# Reshaping an antibody interface against a glutaredoxin family protein

The target is a glutaredoxin family protein from Aquabacterium sp. Its binding site comprises a threonine-rich loop, the helix that follows, and neighbouring surface that mixes charged and hydrophobic residues.

Target sequence: MTQPASPPPRSSLWGLAVVLLLVFGGMQAWTWWRHERQGEAVKALAQPDQITMYTTTTCPYCAKAKVWLNGHGVPWRECNIDLDATCRATFEAQGAPGVPLLQVKGHWQLGFDPLWLTRALQTEPRQPSPSTDRSPRP

Starting antibody Fv: VH: QVQLQQWGAGLLKPSETLSLTCAVYGGSLSGVDLSWIRQPPGKGLEWIGEIIFSGGTIYNPSLKSRVTMSVDTSKNQFSLKVSSVTAADTAVYFCARNGFLDEEVNVWGKGTTVTVSS VL: QSVLTQPPSASGTPGQRVSISCSGSSSDNGVDLVWWYQQLPGTAPKLLIFDNDKRPSGVPDRFSGSKSGTSASLAISGLRSEDEADYYCAAFDIDEDVMVFGTGTKVTVL

Backbone model:
Amino acid sequence: MTQPASPPPRSSLWGLAVVLLLVFGGMQAWTWWRHERQGEAVKALAQPDQITMYTTTTCPYCAKAKVWLNGHGVPWRECNIDLDATCRATFEAQGAPGVPLLQVKGHWQLGFDPLWLTRALQTEPRQPSPSTDRSPRP
Amino acid sequence: QVQLQQWGAGLLKPSETLSLTCAVYGGSLSGVDLSWIRQPPGKGLEWIGEIIFSGGTIYNPSLKSRVTMSVDTSKNQFSLKVSSVTAADTAVYFCARNGFLDEEVNVWGKGTTVTVSS
Amino acid sequence: QSVLTQPPSASGTPGQRVSISCSGSSSDNGVDLVWWYQQLPGTAPKLLIFDNDKRPSGVPDRFSGSKSGTSASLAISGLRSEDEADYYCAAFDIDEDVMVFGTGTKVTVL
């Protein structure tokens, strides 16, 4: 049977602990900075009426998304599917199972993701699909 | 019209697992938010957690280590389990569901009284 | 832990206006979106207000919500005996990813 490894010397363990704390602290700072940059990036790219969020009345993740967008000064439009029949019809046409559902330039995402928002704001607008109500020209 | 019916064991001993079930009538479990909330006797409301549309869960941090929520789509039911109960878990437990379209916006069950003996 | 503070009680006579405050103790933006619930004696809570000032279908317009700075408020105008209940605010704490209920306010109709 192999013997268990001997414990490292105290000076080696102390040095390792310091390095691990510095790496952990550096990673936390970089993660925070990256998340703050995401809000700035979305704000810089978003123009009025480009972001639409489909919501319900008591959706906690909708609330999370709203607070994030408002807190970063990002313009967005609410489409509450409990209250607005046009919003509901559009939501149902997408076949999405729930909310929040985001739409940017004709691209759709279930759930709130700032990275997705950044990428969608940088893409070409998607042409709208035909609908049974107020159909577009063929 | 959406209605919630809830049930489960009402009297528990310390260290047992609380298990509650909520059945949804007249509405779907998919694409909606599903919640559990409790109210200790004579006290305010405490949010336990929520199951979101994609199957993710958010738990109250004070309860997270002891709480599990689940969905049984075949029975149109969702459930709460709280392990290692103490007298502090004595409360009325409510389930709740958001509605959409012509459904009632926010529907609660009538509550299930759970007592943990001291 | 996040706490939404409400006065423990409020009272008025029929026809009067009663206001209930809700303030956060620790959330940077958690009070930005507030729900209000009414709990009649012996019943489950019922949603009165969402997104600070919006009413679900079927809630009388004498219930109104507002927000100013770090505080939210529910007002009941034209107070009626049927409004005697407990009232709770709620908000989502974005930093903790948790829904937090207020301490509750018992409204008494004199």

Numbering runs sequentially along each chain, without an antibody numbering scheme. The structures and binding effects described here all come from computation, not measurement.

## Light-chain I94->T

Light-chain I94, in CDR-L3, rests against target V67. Following the change to threonine, predicted affinity increases over the starting design, and this mutant becomes the running best. T94 keeps V67, packs against target K64 and hydrogen-bonds to that lysine through its backbone. A smaller side chain may let the loop settle closer to the helix.

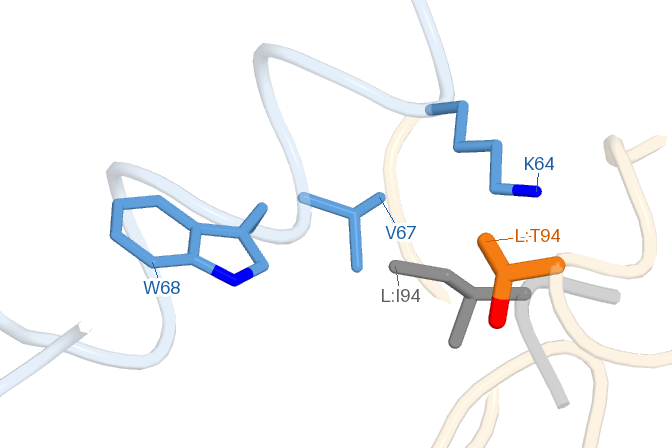
Light-chain I94->T, with the old side chain gray, the new one orange, and target K64, V67 and W68 blue. In every panel, a dashed line is a polar contact in that particular model; the text counts only contacts that most of the models share.

## Heavy-chain N106->M

Heavy-chain N106, in CDR-H3, grazes target T58. With methionine here, the modelled interface is plausibly less stable. M106 packs against T58, but light-chain F92 loses target Y61, suggesting that the longer side chain disturbs the fit elsewhere.

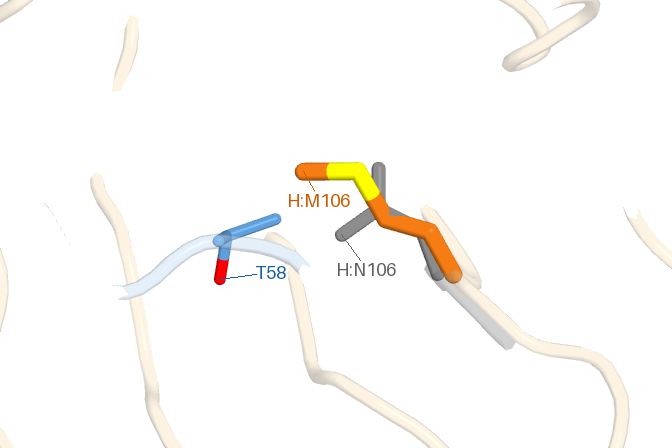
Heavy-chain N106->M beside target T58.

## Heavy-chain D102->P

Heavy-chain D102, in CDR-H3, has no lasting contact with the target. The proline mutant is expected to bind less avidly than the running best. P102 makes no steady contact either, yet heavy-chain G31 loses its hydrogen bond to target R88, and heavy-chain F53 leaves target I81 and F91, while new bonds form to target C59 and Y61. Proline restricts the backbone, so it may act through loop shape.

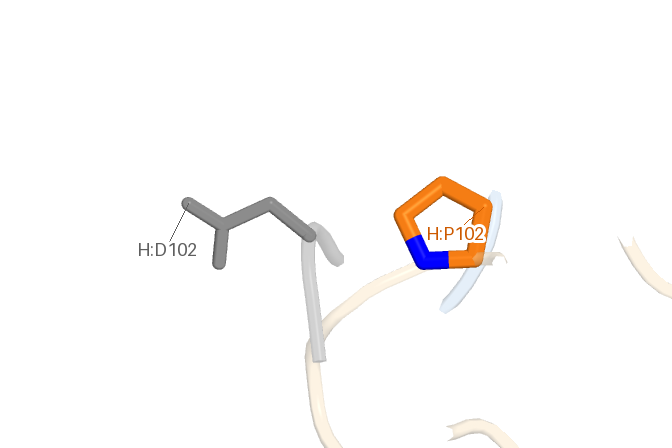
Heavy-chain D102->P, with the old binder laid onto the new pose and no target residue near enough to draw.

## Heavy-chain E50->M, F53->V, G55->M and light-chain D51->E

In CDR-H2, heavy-chain E50 contacts target P60, F53 covers target I81, F91, P97 and G98, and G55 brushes target P97. Light-chain D51, in CDR-L2, forms a salt bridge with target K66. Relative to the running best, these changes make a far poorer predicted binder. No reliable binding arrangement emerges, so contacts cannot tell us which change is responsible.

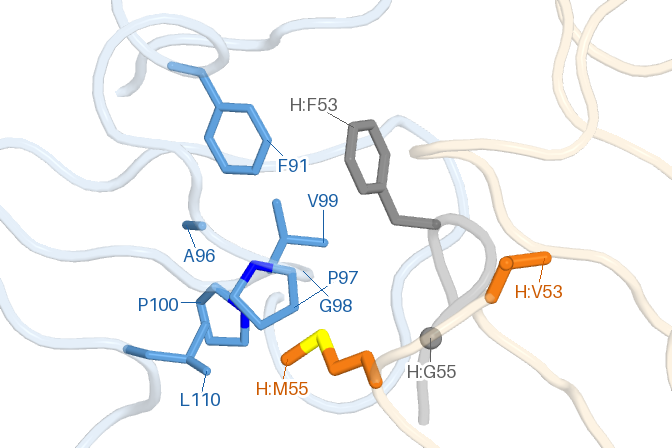
Heavy-chain F53->V and G55->M laid onto the earlier pose, near target F91, P97, G98 and V99.

## Heavy-chain L29->V, I58->L, N98->D and F100->L

Heavy-chain L29, in CDR-H1, has no steady target partner, while I58, in CDR-H2, lies against target P60 and Y61. In CDR-H3, N98 skims target T56, T57, T58 and D82, and F100 contacts target D82 and R88. Following these changes, predicted affinity decreases from that of the running best.

D98 hydrogen-bonds to target T58, but both new leucines make only glancing contact, and light-chain W35 loses its bond to the target T57 backbone. These losses may outweigh the gain.

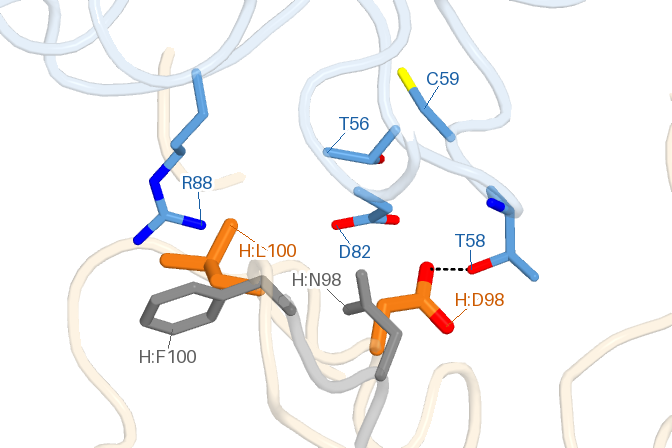
Heavy-chain N98->D and F100->L near target T56, T58, D82 and R88, with the old binder laid onto the new pose.

## Light-chain S27->M, D32->Q, F50->W and D51->A

Light-chain S27 and D32, in CDR-L1, just reach target V67. Framework residue F50 sits against target T57 and L83, and D51 pairs with target K66. After these changes, the modelled interface is plausibly far less stable, and the antibody's placement becomes uncertain. Crowding by tryptophan and removal of the salt bridge are both possible causes.

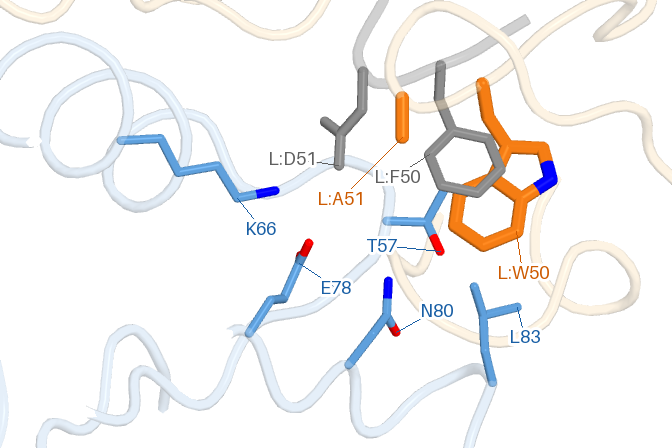
Light-chain F50->W and D51->A laid onto the earlier pose, near target T57, K66, E78 and L83.

## Heavy-chain V105->P

Heavy-chain V105, in CDR-H3, packs against target T57. With proline, the antibody is expected to bind far less avidly than the running best. P105 still meets T57, but the antibody shifts, losing hydrogen bonds to target R88 and T56. The loop probably cannot keep its shape around proline's ring here.

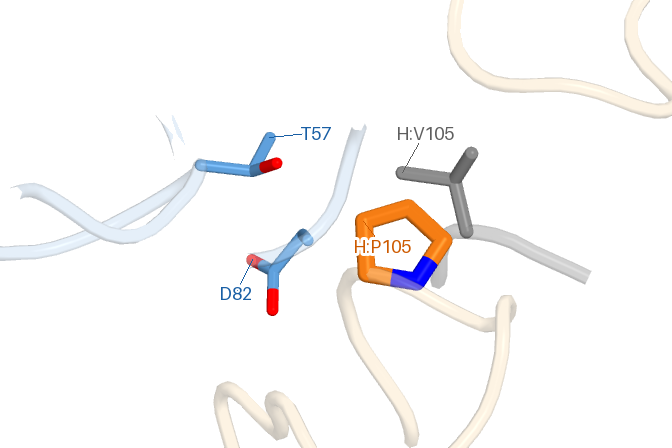
Heavy-chain V105->P beside target T57 and D82.

## Heavy-chain G31->E, E50->M, F53->H and light-chain D51->K

Heavy-chain G31, in CDR-H1, bonds through its backbone to target R88, E50 contacts target P60, and F53 covers the patch around target F91. Light-chain D51 pairs with target K66. These changes make a far poorer predicted binder than the running best, with no dependable placement on the target. A lysine facing K66 could be repelled, though the other changes may matter as much.

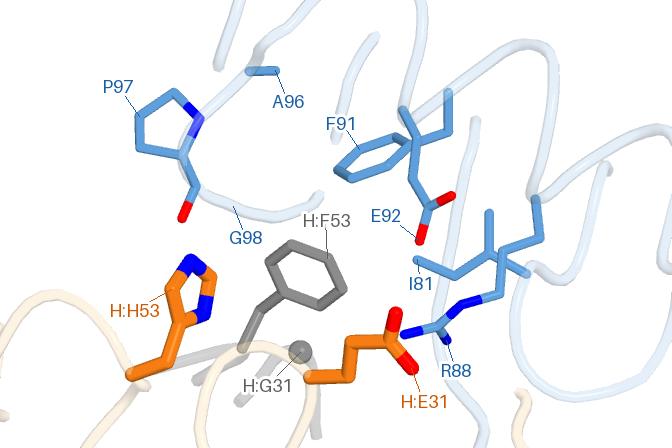
Heavy-chain F53->H and G31->E laid onto the earlier pose, near target I81, R88, F91 and P97.

## Heavy-chain F53->H, I58->L, L101->S and light-chain D32->L

Heavy-chain F53 covers that same patch, and I58 meets target P60 and Y61. L101, in CDR-H3, touches target A85 and shares a backbone hydrogen bond with target D82. Light-chain D32 grazes target V67. With the running best as reference, predicted affinity decreases.

H53 bonds to the target V99 backbone, and heavy-chain D102 gains a salt bridge with target R88. However, S101 loses the D82 bond, L58 leaves P60, and L32 has no steady partner. The new polar contacts apparently do not repay these losses.

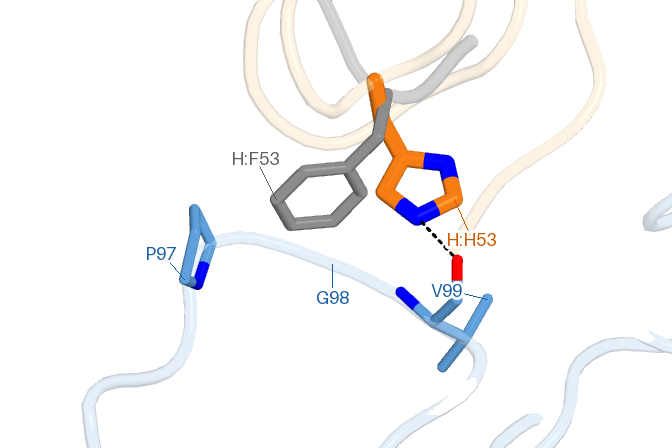
Heavy-chain F53->H near target P97, G98 and V99, with the old binder laid onto the new pose.

## Heavy-chain N98->D, L101->G, D102->P and light-chain V31->A

Heavy-chain N98 skims the target's threonine loop, and L101 engages target D82 and A85. Neither heavy-chain D102 nor light-chain V31, in CDR-L1, has a steady contact. After these changes, the modelled interface is plausibly more stable, and all four enter the running best.

D98 hydrogen-bonds to target T56 and T58, including the T58 backbone, despite lying near the like-charged D82. Hydroxyls and backbone amides are good donors for a carboxylate. G101 keeps the D82 backbone bond, P102 brushes target D82 and L83, and A31 just reaches target V67. Both N98->D and D102->P appear in earlier unfavorable mutants, so context seems to matter. Flexible glycine may accommodate the adjacent proline, but no single change can take the credit.

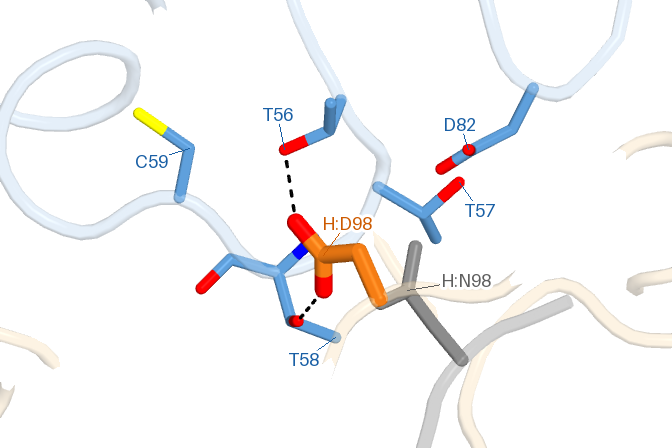
Heavy-chain N98->D among target T56, T57, T58, C59 and D82.

## Heavy-chain N106->T

Heavy-chain N106 now packs against target T58. The threonine mutant is expected to bind far less avidly than the running best. No well-defined complex is available to explain why, but since methionine also fares poorly, asparagine's particular shape and polarity may matter.

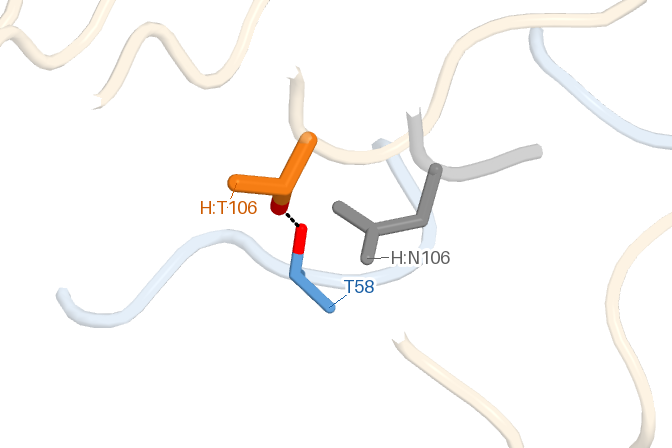
Heavy-chain N106->T beside target T58.

## Heavy-chain D98->H

Heavy-chain D98 hydrogen-bonds to target T56 and T58. Relative to the running best, histidine makes a poorer predicted binder. H98 retains a bond to T58 but loses those to T56 and the T58 backbone, suggesting that a compact carboxylate bridges this loop better than a ring.

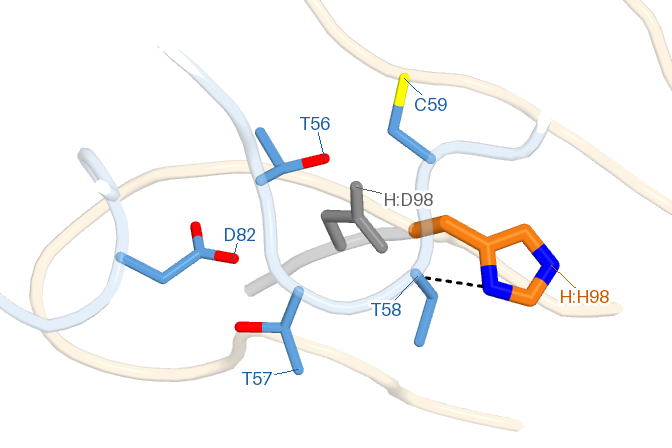
Heavy-chain D98->H among target T56, T57, T58, C59 and D82.

## Light-chain F50->L

Light-chain F50 rests against target T57 and L83. Following the change to leucine, predicted affinity decreases sharply from that of the running best, and no trustworthy arrangement remains. Leucine is also hydrophobic, so the size and flat face of the phenyl ring probably matter.

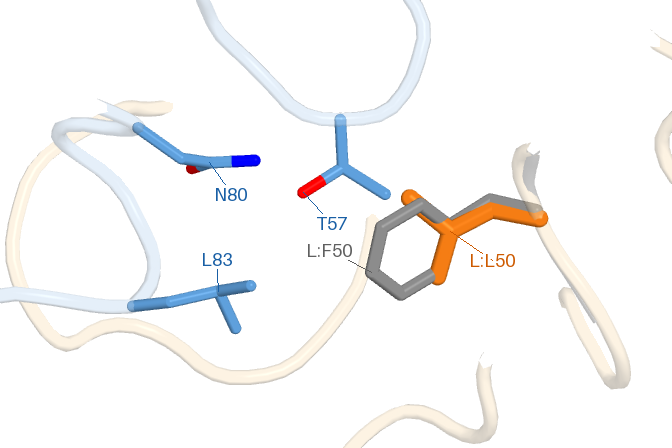
Light-chain F50->L laid onto the earlier pose, near target T57, N80 and L83.

## Heavy-chain F100->A

Heavy-chain F100 leans on target R88. With alanine, the modelled interface is plausibly more stable, and this mutant becomes the running best. A100 only grazes target D82, but neighbouring heavy-chain G99 gains a backbone hydrogen bond to it, and light-chain L47 packs against target T58. Removing bulk may let CDR-H3 seat better. The earlier leucine here is larger and comes with other changes, so it does not contradict this.

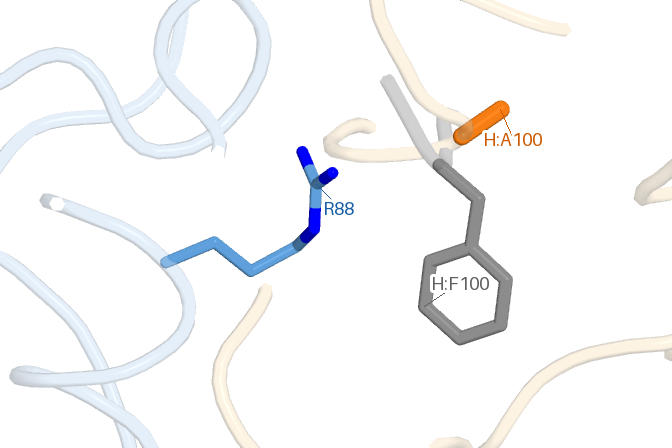
Heavy-chain F100->A beside target R88.

## Heavy-chain D33->N

Heavy-chain D33, in CDR-H1, lightly touches target C59, P60 and V99. The asparagine mutant is expected to bind about as avidly as the running best, and is not carried forward. N33 adds only faint contact with target T56 and T58, and the charge here seems to matter little.

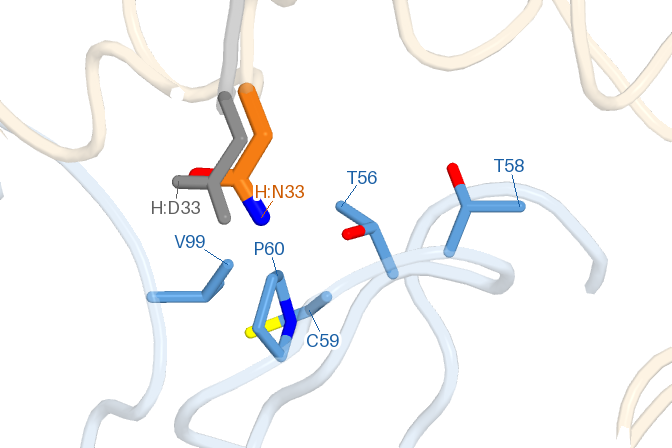
Heavy-chain D33->N near target T56, T58, C59, P60 and V99.

## The resulting design

The overall best is the F100->A mutant, which combines heavy-chain N98->D, F100->A, L101->G and D102->P with light-chain V31->A and I94->T. It is predicted to bind far better than the starting design, through a confidently modelled interface.

Final sequence: VH: QVQLQQWGAGLLKPSETLSLTCAVYGGSLSGVDLSWIRQPPGKGLEWIGEIIFSGGTIYNPSLKSRVTMSVDTSKNQFSLKVSSVTAADTAVYFCARDGAGPEEVNVWGKGTTVTVSS VL: QSVLTQPPSASGTPGQRVSISCSGSSSDNGADLVWWYQQLPGTAPKLLIFDNDKRPSGVPDRFSGSKSGTSASLAISGLRSEDEADYYCAAFDTDEDVMVFGTGTKVTVL

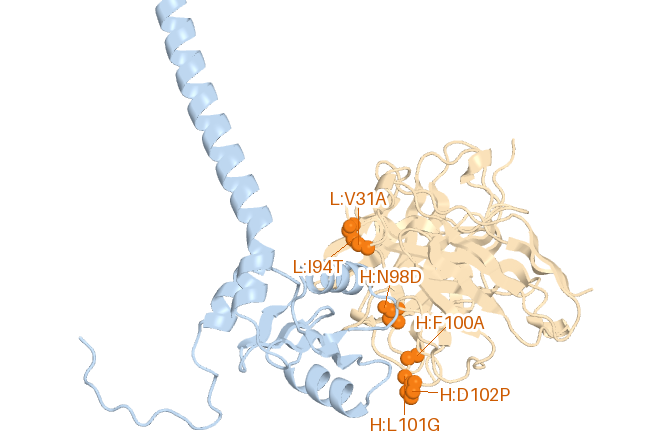
The whole final complex, with the target pale blue, the antibody pale orange and the changed side chains as orange spheres.

## What this target wants from a binder

At the target's threonine loop, the predictions favor aspartate at heavy-chain 98 to accept hydrogen bonds, with heavy-chain V105 and N106 and aromatic light-chain W35 and F50 packed around the loop. Near target D82, they favor a small side chain at heavy-chain 100 and hydrogen bonding through the CDR-H3 backbone.

Along the target helix, the favored design uses threonine at light-chain 94 against target K64, aromatic light-chain F92 over target P60 and Y61, and acidic light-chain D97 and D51 opposite target K64 and K66. Heavy-chain F53 covers the hydrophobic surface around target V99 and L110. Support for these last four antibody residues is less direct, since none is changed alone.

The predictions argue against proline at heavy-chain 105, histidine at heavy-chain 98, methionine or threonine at heavy-chain 106, and leucine at light-chain 50. Proline at heavy-chain 102 is disfavored alone yet belongs to the best design, so a loop change needs to be judged together with its neighbours.